At the heart of this site is a leucine on a loop of the target, an aspartate kinase from Chloroflexota. Our starting nanobody surrounds it with residues from its framework and binding loops, while also reaching nearby strands and a helix.

Target sequence: MGNGNGRLPSPGEKSRMEPRHGGETVINGKFQAGGLIQNDHLAMIGIMDIPSRPGVGGRLFSALSERGINVELIVHLIDLEERDHVVLCVDRDDLSEALAVAEHVREKVGGKAVTSDPEVAMVSLFGLDFRQQRGVASRMCKTLGDCNINIRAISTSISTITCVIEAQRLDEAVRALRDAFALP

Starting nanobody: QVQLVESGGGSVQAGGSLRLSCAASGVTFFINAIGWFRQAPGKQREFVAAIIIALGITYYADSVKGRFTITRDNAKNTMYLQMDSLKPEDTAVYYCNARTRDLGGGHYRYWGQGTQVTVSS

Modelled complex:
Amino acid sequence: MGNGNGRLPSPGEKSRMEPRHGGETVINGKFQAGGLIQNDHLAMIGIMDIPSRPGVGGRLFSALSERGINVELIVHLIDLEERDHVVLCVDRDDLSEALAVAEHVREKVGGKAVTSDPEVAMVSLFGLDFRQQRGVASRMCKTLGDCNINIRAISTSISTITCVIEAQRLDEAVRALRDAFALP
Amino acid sequence: QVQLVESGGGSVQAGGSLRLSCAASGVTFFINAIGWFRQAPGKQREFVAAIIIALGITYYADSVKGRFTITRDNAKNTMYLQMDSLKPEDTAVYYCNARTRDLGGGHYRYWGQGTQVTVSS
């Protein structure tokens, strides 16, 4: 729906609808998005201080998948001392098993510790044109920040921006985002 | 683009306390880790303390553990370093530093201009 446009985008693009061209219209002074997705039942796991070689995140993802554990988000971070960390989110009900898997992966790759936060949530805006992602991400984060909601992680795909936050703040975050964006 | 501005430096006697602040502005939601380095005259810049944002993990150089505490006020995009039980060896220029990851996956580092801390015997 989006750009699939992959068929026809630019000058030949029929604007009849939209402007879509990715769907990045502004209506009544608000950015437009295709919708908002939330998940209030997540936990975050970190494997800390891993070697700087490729493939650690993929190894962890595969190990979890083999146990039937879905990974909702995974990001690679670099800290102030140039140490690498991998952080991911799973369903909260899978946390105990996911921690055991993460500990096995940590041992094999040489990471220093496994840590977790059992109560996080995810809120995502989707249906975005990648050309507008910076502006939309900035507005999303300002909206959450004005509510004093800490953003633990932010991740993107071609048409989606996702923020991980404290689970207890999800309802407030959703209300604030629905007020700040033009949503169907 | 992130800008970092430090404040709170000054002079104190040994055993005293100071609180440094680092205000972040610009595209701050990309910050993965933020913290402090310091550089004493004639020495290399060394790590002091940091927060990894995703998990709220703080960590400290061994030389300051138990005496320094790093905290963050999300509403103001400001980080603090509370420095207690200060020693003459803590005399240095203290720099705020941030690591970021942009939407395209690029990793960047930003520095503040530094604030002087002087601890007299």

That leucine is the target's L80. Numbering runs sequentially along each chain, without an antibody scheme, and every substitution is in the nanobody. All structures and binding changes here come from a model's predictions, not from measurements.

## Design 1: positions 32 and 34

We begin in CDR1 with N32→V + I34→W. N32 rests against the target's L77, and I34 only grazes L80. The pair is predicted to destabilize the complex severely, leaving no reliable binding pose. Tryptophan may be too bulky at 34, though the effects cannot be separated here.

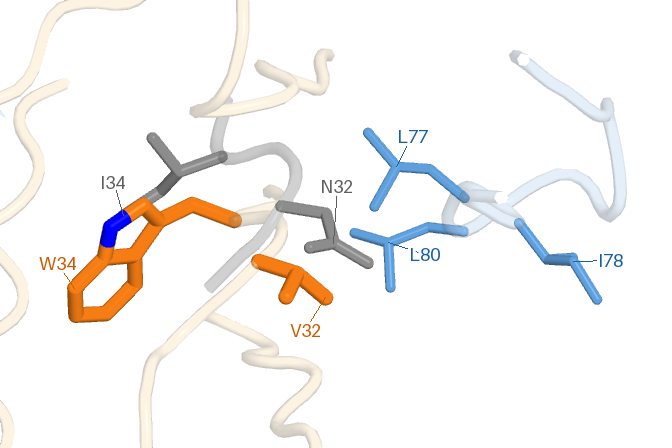
N32→V + I34→W near target L77, I78 and L80, with old side chains gray, new ones orange and target residues blue. Dashes in these pictures mark polar contacts in a single prediction; some don't hold up in repeat predictions, and the text doesn't count them.

## Design 2: positions 34, 54 and 97

Next comes I34→R + A54→P + N97→W. I34 and N97 brush the target's L80, while A54, in CDR2, touches V87 and hydrogen-bonds through its backbone to R152. A large destabilization is predicted, and the pose becomes uncertain. Proline lacks a backbone NH and could disrupt that bonding, but either bulky newcomer might also interfere.

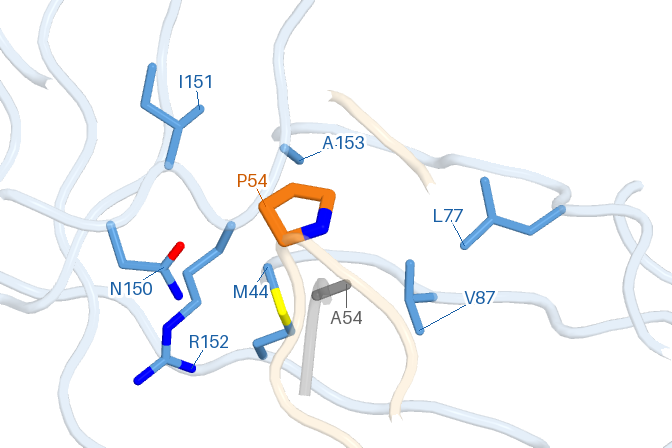
A54→P near target M44, V87 and R152.

## Design 3: positions 55, 98 and 99

L55→Y + A98→F + R99→Y introduces aromatic rings. L55 lies against the target's M44, M48 and V87, and A98 skims L80. R99, in CDR3, touches I78 and D79 and forms a salt bridge with E82. The design is predicted to destabilize the complex greatly. No dependable pose emerges, perhaps because the rings crowd the interface.

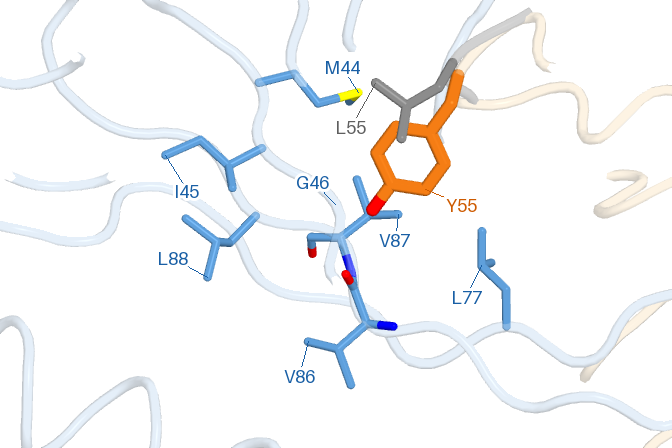
L55→Y overlaid on the earlier pose, near target M44, G46 and V87.

## Design 4: positions 29 and 32

In F29→Y + N32→V, the original phenylalanine contacts the target's helix at A137, S138 and C141, plus I154, while N32 meets L77. This pair is predicted to stabilize the complex, and both substitutions are carried forward.

Y29 keeps S138 and C141, and V32 stays on L77. The binder's R99 gains a hydrogen bond to the target's D79 backbone and L103 reaches A137, although A54 loses its backbone-to-backbone bond with R152. Nonpolar valine plausibly suits a leucine neighbor better than asparagine does, but neither substitution is tested alone. Valine's acceptability here points to the tryptophan as the trouble in design 1.

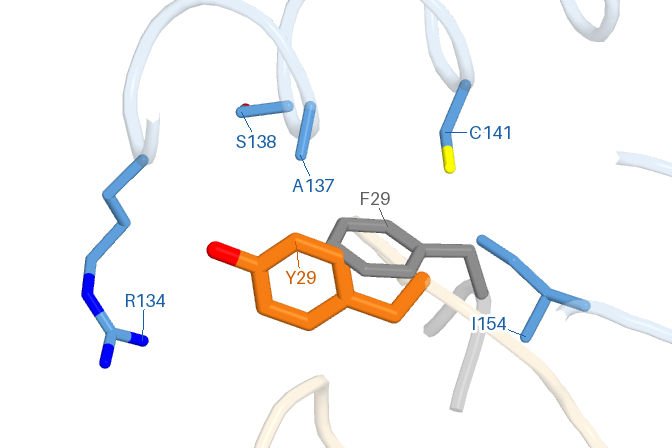
F29→Y beside target A137, S138, C141 and I154.

## Design 5: positions 30, 99 and 106

Now we try F30→S + R99→V + G106→E. F30 sits on the target's I151 and I154, R99 engages I78, D79 and E82, and G106 has no lasting contact. The combination is predicted to destabilize the complex sharply, without a trustworthy pose. Stripping a hydrophobic side chain from 30 is one possible cause among these changes.

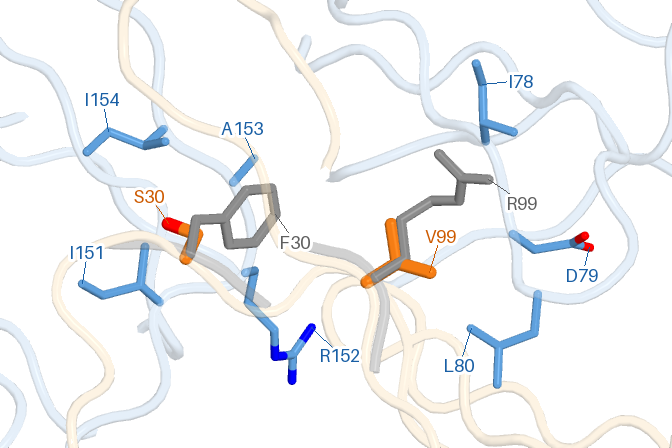
R99→V + F30→S overlaid on the earlier pose, near target I78, D79, I151 and I154.

## Design 6: positions 31, 52 and 99

I31→L + I52→L + R99→V alters each binding loop. I31 has no steady partner, I52 touches the target's D79 and H85, and R99 still holds its salt bridge to E82. Together they are predicted to stabilize the complex, giving a new best design so far.

L31 remains out of contact, L52 keeps H85, and V99 settles against L80. The binder's Y29, F30 and L55 gain contacts with the target's A137, L77 and M48, respectively, while Y59 lets go of the D79–E81 stretch. Nonpolar cover for L80 may compensate for the lost salt bridge, though the credit belongs to the set.

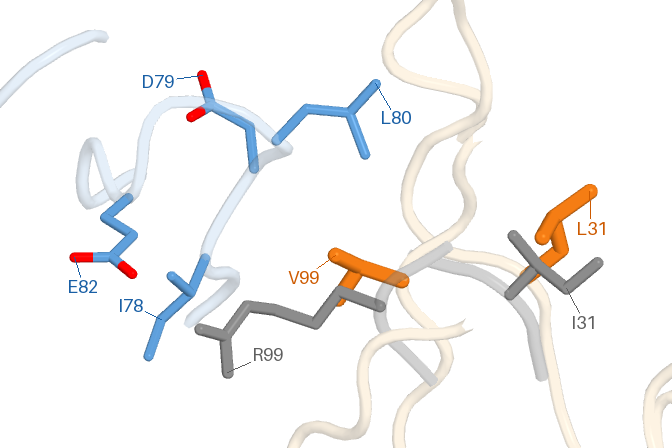
R99→V + I31→L, with target I78, D79, L80 and E82.

## Design 7: positions 50 and 54

A50→Y + A54→Q enlarges CDR2 alanines, one against the target's L80 and the other bonded through its backbone to R152. The prediction is a strongly destabilized complex with no clear pose. One or both sites probably lack room for a larger side chain.

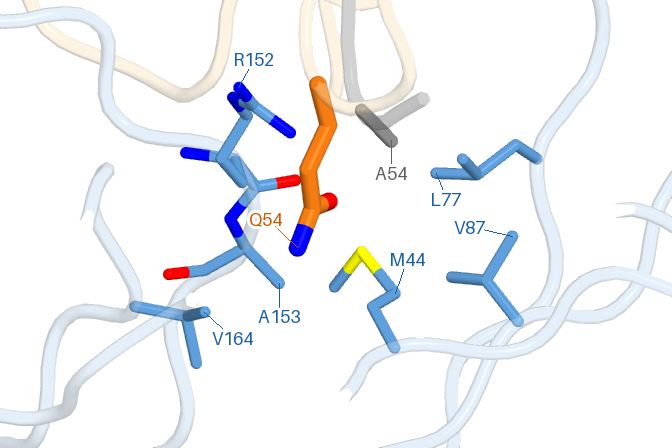
A54→Q overlaid on the earlier pose, near target M44, V87 and R152.

## Design 8: positions 35, 104 and 109

In G35→L + G104→L + R109→V, G35 lies just within reach of the target's L80, and G104 has no regular partner. R109 leans on L80, hydrogen-bonds to its backbone and pairs with E82. These substitutions are predicted to destabilize the complex heavily, and the pose is unresolved. Valine cannot supply arginine's polar bonds, and leucine at 35 may add crowding.

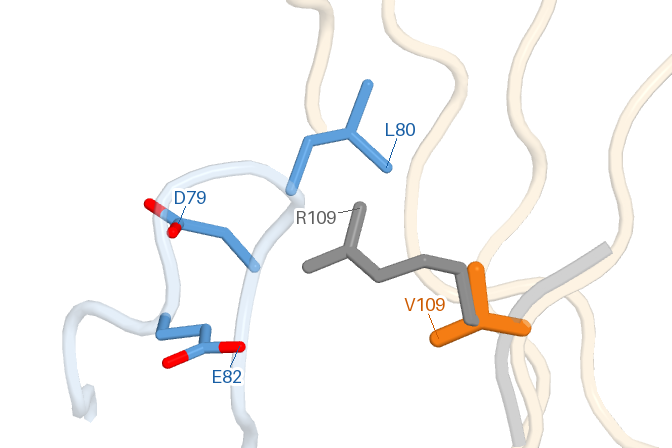
R109→V overlaid on the earlier pose, beside target D79, L80 and E82.

## Design 9: positions 34, 103 and 104

I34→V + L103→M + G104→E changes a residue that grazes the target's L80, another resting on A137 and T156, and the unengaged glycine. Predicted stability is essentially unchanged, so the substitutions are not kept. V34 and M103 preserve their predecessors' contacts, and E104 forms a salt bridge with the target's R134, while the binder's Y29 loses A137. An extra charge pair may earn little if water competes for it.

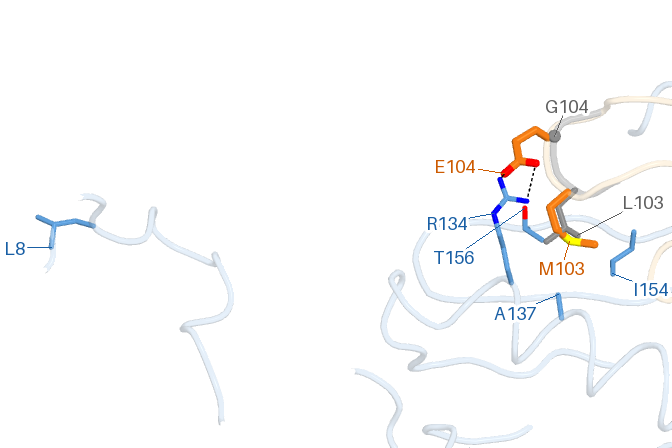
L103→M + G104→E near target R134, A137 and T156.

## Design 10: position 30

F30→S now appears alone, replacing a ring that contacts the target's L77, A153 and I154. It is predicted to destabilize the complex drastically, with no credible pose. Small, polar serine presumably leaves this hydrophobic patch unfilled, which could also account for design 5.

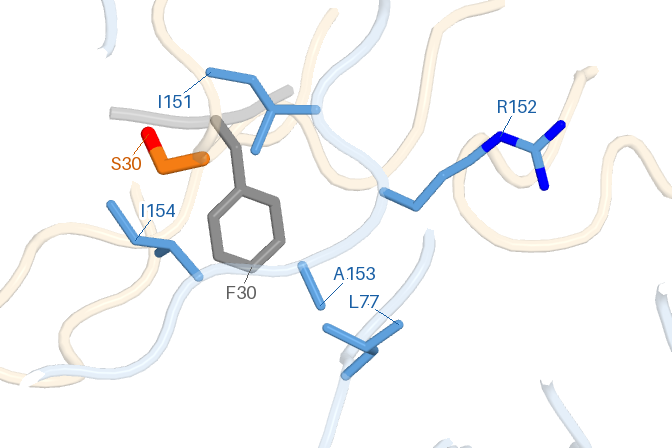
F30→S overlaid on the earlier pose, near target L77, A153 and I154.

## Design 11: position 32

V32→I adds one carbon to the side chain touching the target's L77. The complex is predicted to be destabilized. I32 still meets L77, but the binder's A54 loses its hydrogen bond to R152 and L55 loses S116. The extra bulk may nudge CDR2 out of position.

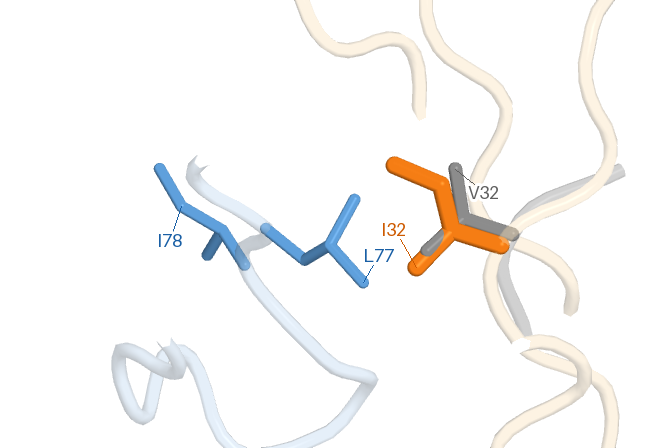
V32→I beside target L77 and I78, with the old binder overlaid on the new pose.

## Design 12: positions 107 and 108

With H107→W + Y108→F we return to CDR3. H107 touches the target's L77 and I78 and hydrogen-bonds to the I78 backbone, whereas Y108 has no stable contact. A large destabilization is predicted. W107 keeps both neighbors but not the hydrogen bond. The binder's Y29, A33 and L55 also shed contacts, though Y59 regains the target's D79 and L80. Histidine's compact, polar ring seems the better fit, but Y108→F may contribute.

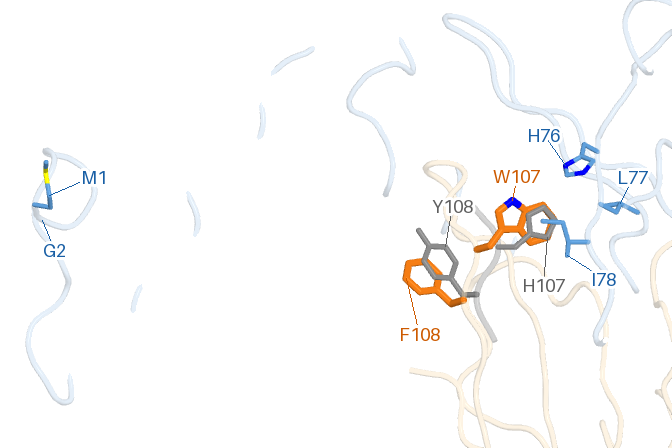
H107→W + Y108→F near target H76, L77 and I78.

## Design 13: positions 52, 106 and 109

L52→M + G106→D + R109→N replaces the leucine on the target's H85, a glycine without steady contacts, and the arginine gripping L80 and E82. This set is predicted to destabilize the complex profoundly, and no convincing pose remains. As in design 8, losing R109's reach and charge is a suspect, though not an isolated one.

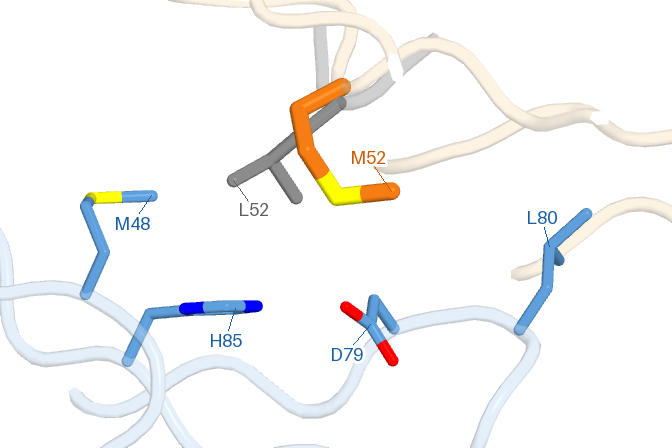
L52→M overlaid on the earlier pose, near target M48, D79 and H85.

## Design 14: positions 29, 35 and 53

Consider Y29→W + G35→N + I53→T. Y29 rests on the target's A137, G35 skims L80, and I53 lightly touches N150, I151 and R152. The model predicts a greatly destabilized complex and cannot place the binder reliably. Added bulk at 29 or 35 could be responsible, but the contacts do not say.

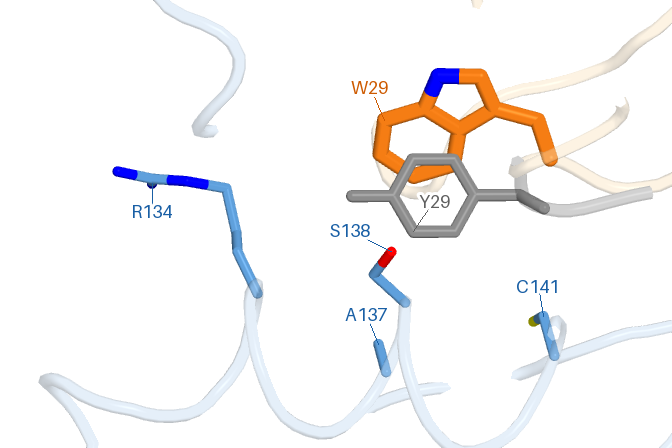
Y29→W overlaid on the earlier pose, beside target R134, A137, S138 and C141.

## Design 15: positions 35, 55 and 101

G35→T + L55→W + R101→P again changes the glycine near the target's L80. L55 now lies among M44, M48, T115 and S116, and R101 touches V75 and hydrogen-bonds to the H76 backbone. The design is predicted to destabilize the complex severely, leaving its pose in doubt. Crowding at 35 or 55, or a proline distorting CDR3, could each explain it.

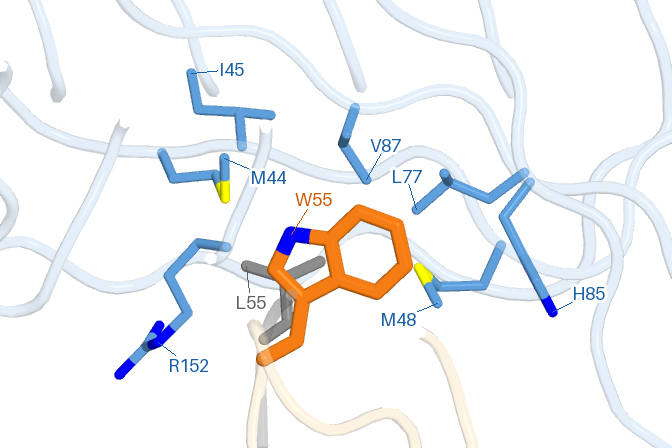
L55→W overlaid on the earlier pose, near target M44, M48 and V87.

## Design 16: position 55

L55→Y on its own tests the leucine contacting the target's M44, M48, T115 and S116. It is predicted to destabilize the complex. Y55 keeps M48 but otherwise shifts to G46, H85 and V87, and the binder's I57 loses T115. The long, flat ring apparently fits this strand surface less well than leucine.

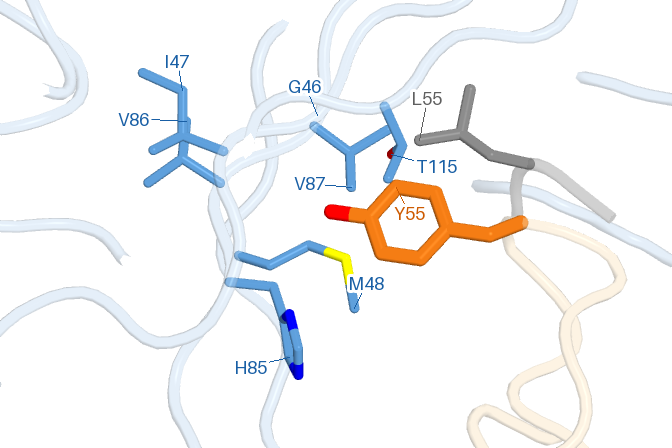
L55→Y among target G46, M48, H85, V87 and T115.

## Design 17: position 30

F30→L swaps the ring on the target's L77, A153 and I154 for a branched chain. The substitution is predicted to stabilize the complex and is kept. L30 retains A153 and I154 and exchanges L77 for I151. Taken with the serine result, this suggests that the patch needs a hydrophobic partner, and that leucine matches its shape better than phenylalanine.

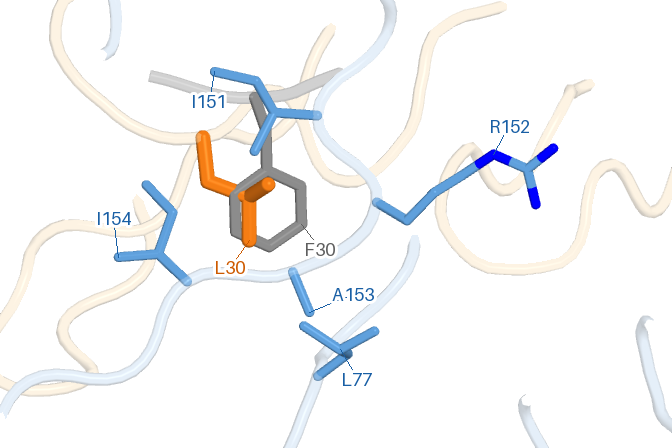
F30→L among target L77, I151, A153 and I154.

## The resulting nanobody

Design 17 is the best overall, carrying F29→Y + F30→L + I31→L + N32→V + I52→L + R99→V. Its interface is modelled confidently, and the complex is predicted to be far more stable than at the start.

Final nanobody: QVQLVESGGGSVQAGGSLRLSCAASGVTYLLVAIGWFRQAPGKQREFVAAILIALGITYYADSVKGRFTITRDNAKNTMYLQMDSLKPEDTAVYYCNAVTRDLGGGHYRYWGQGTQVTVSS

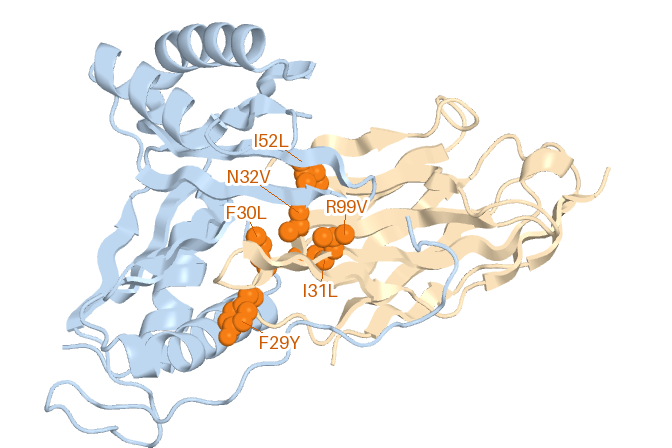
The final complex, with the target pale blue, the binder pale orange and substituted side chains as orange spheres.

## What this target wants

The predictions favor closely fitting, mostly nonpolar side chains. The target's L80 is enclosed by the binder's A33, F37, A50, N97, V99 and R109. Binder position 30 prefers leucine against I151, A153 and I154, position 32 valine against L77, and position 55 leucine against M44 and M48. These preferences have the clearest support, since each position was varied alone.

Around them, the favored design has Y29 and L103 on the target's helix and L52 on H85. Its polar anchors include the binder's A54 with R152, R101 and H107 with the H76 and I78 backbones, and R109 with L80 and E82.

The predictions argue against serine at 30 and extra bulk at 32 or 55. More tentatively, since those changes came in groups, they discourage enlarging residues around the target's L80 or replacing A54, H107 or R109.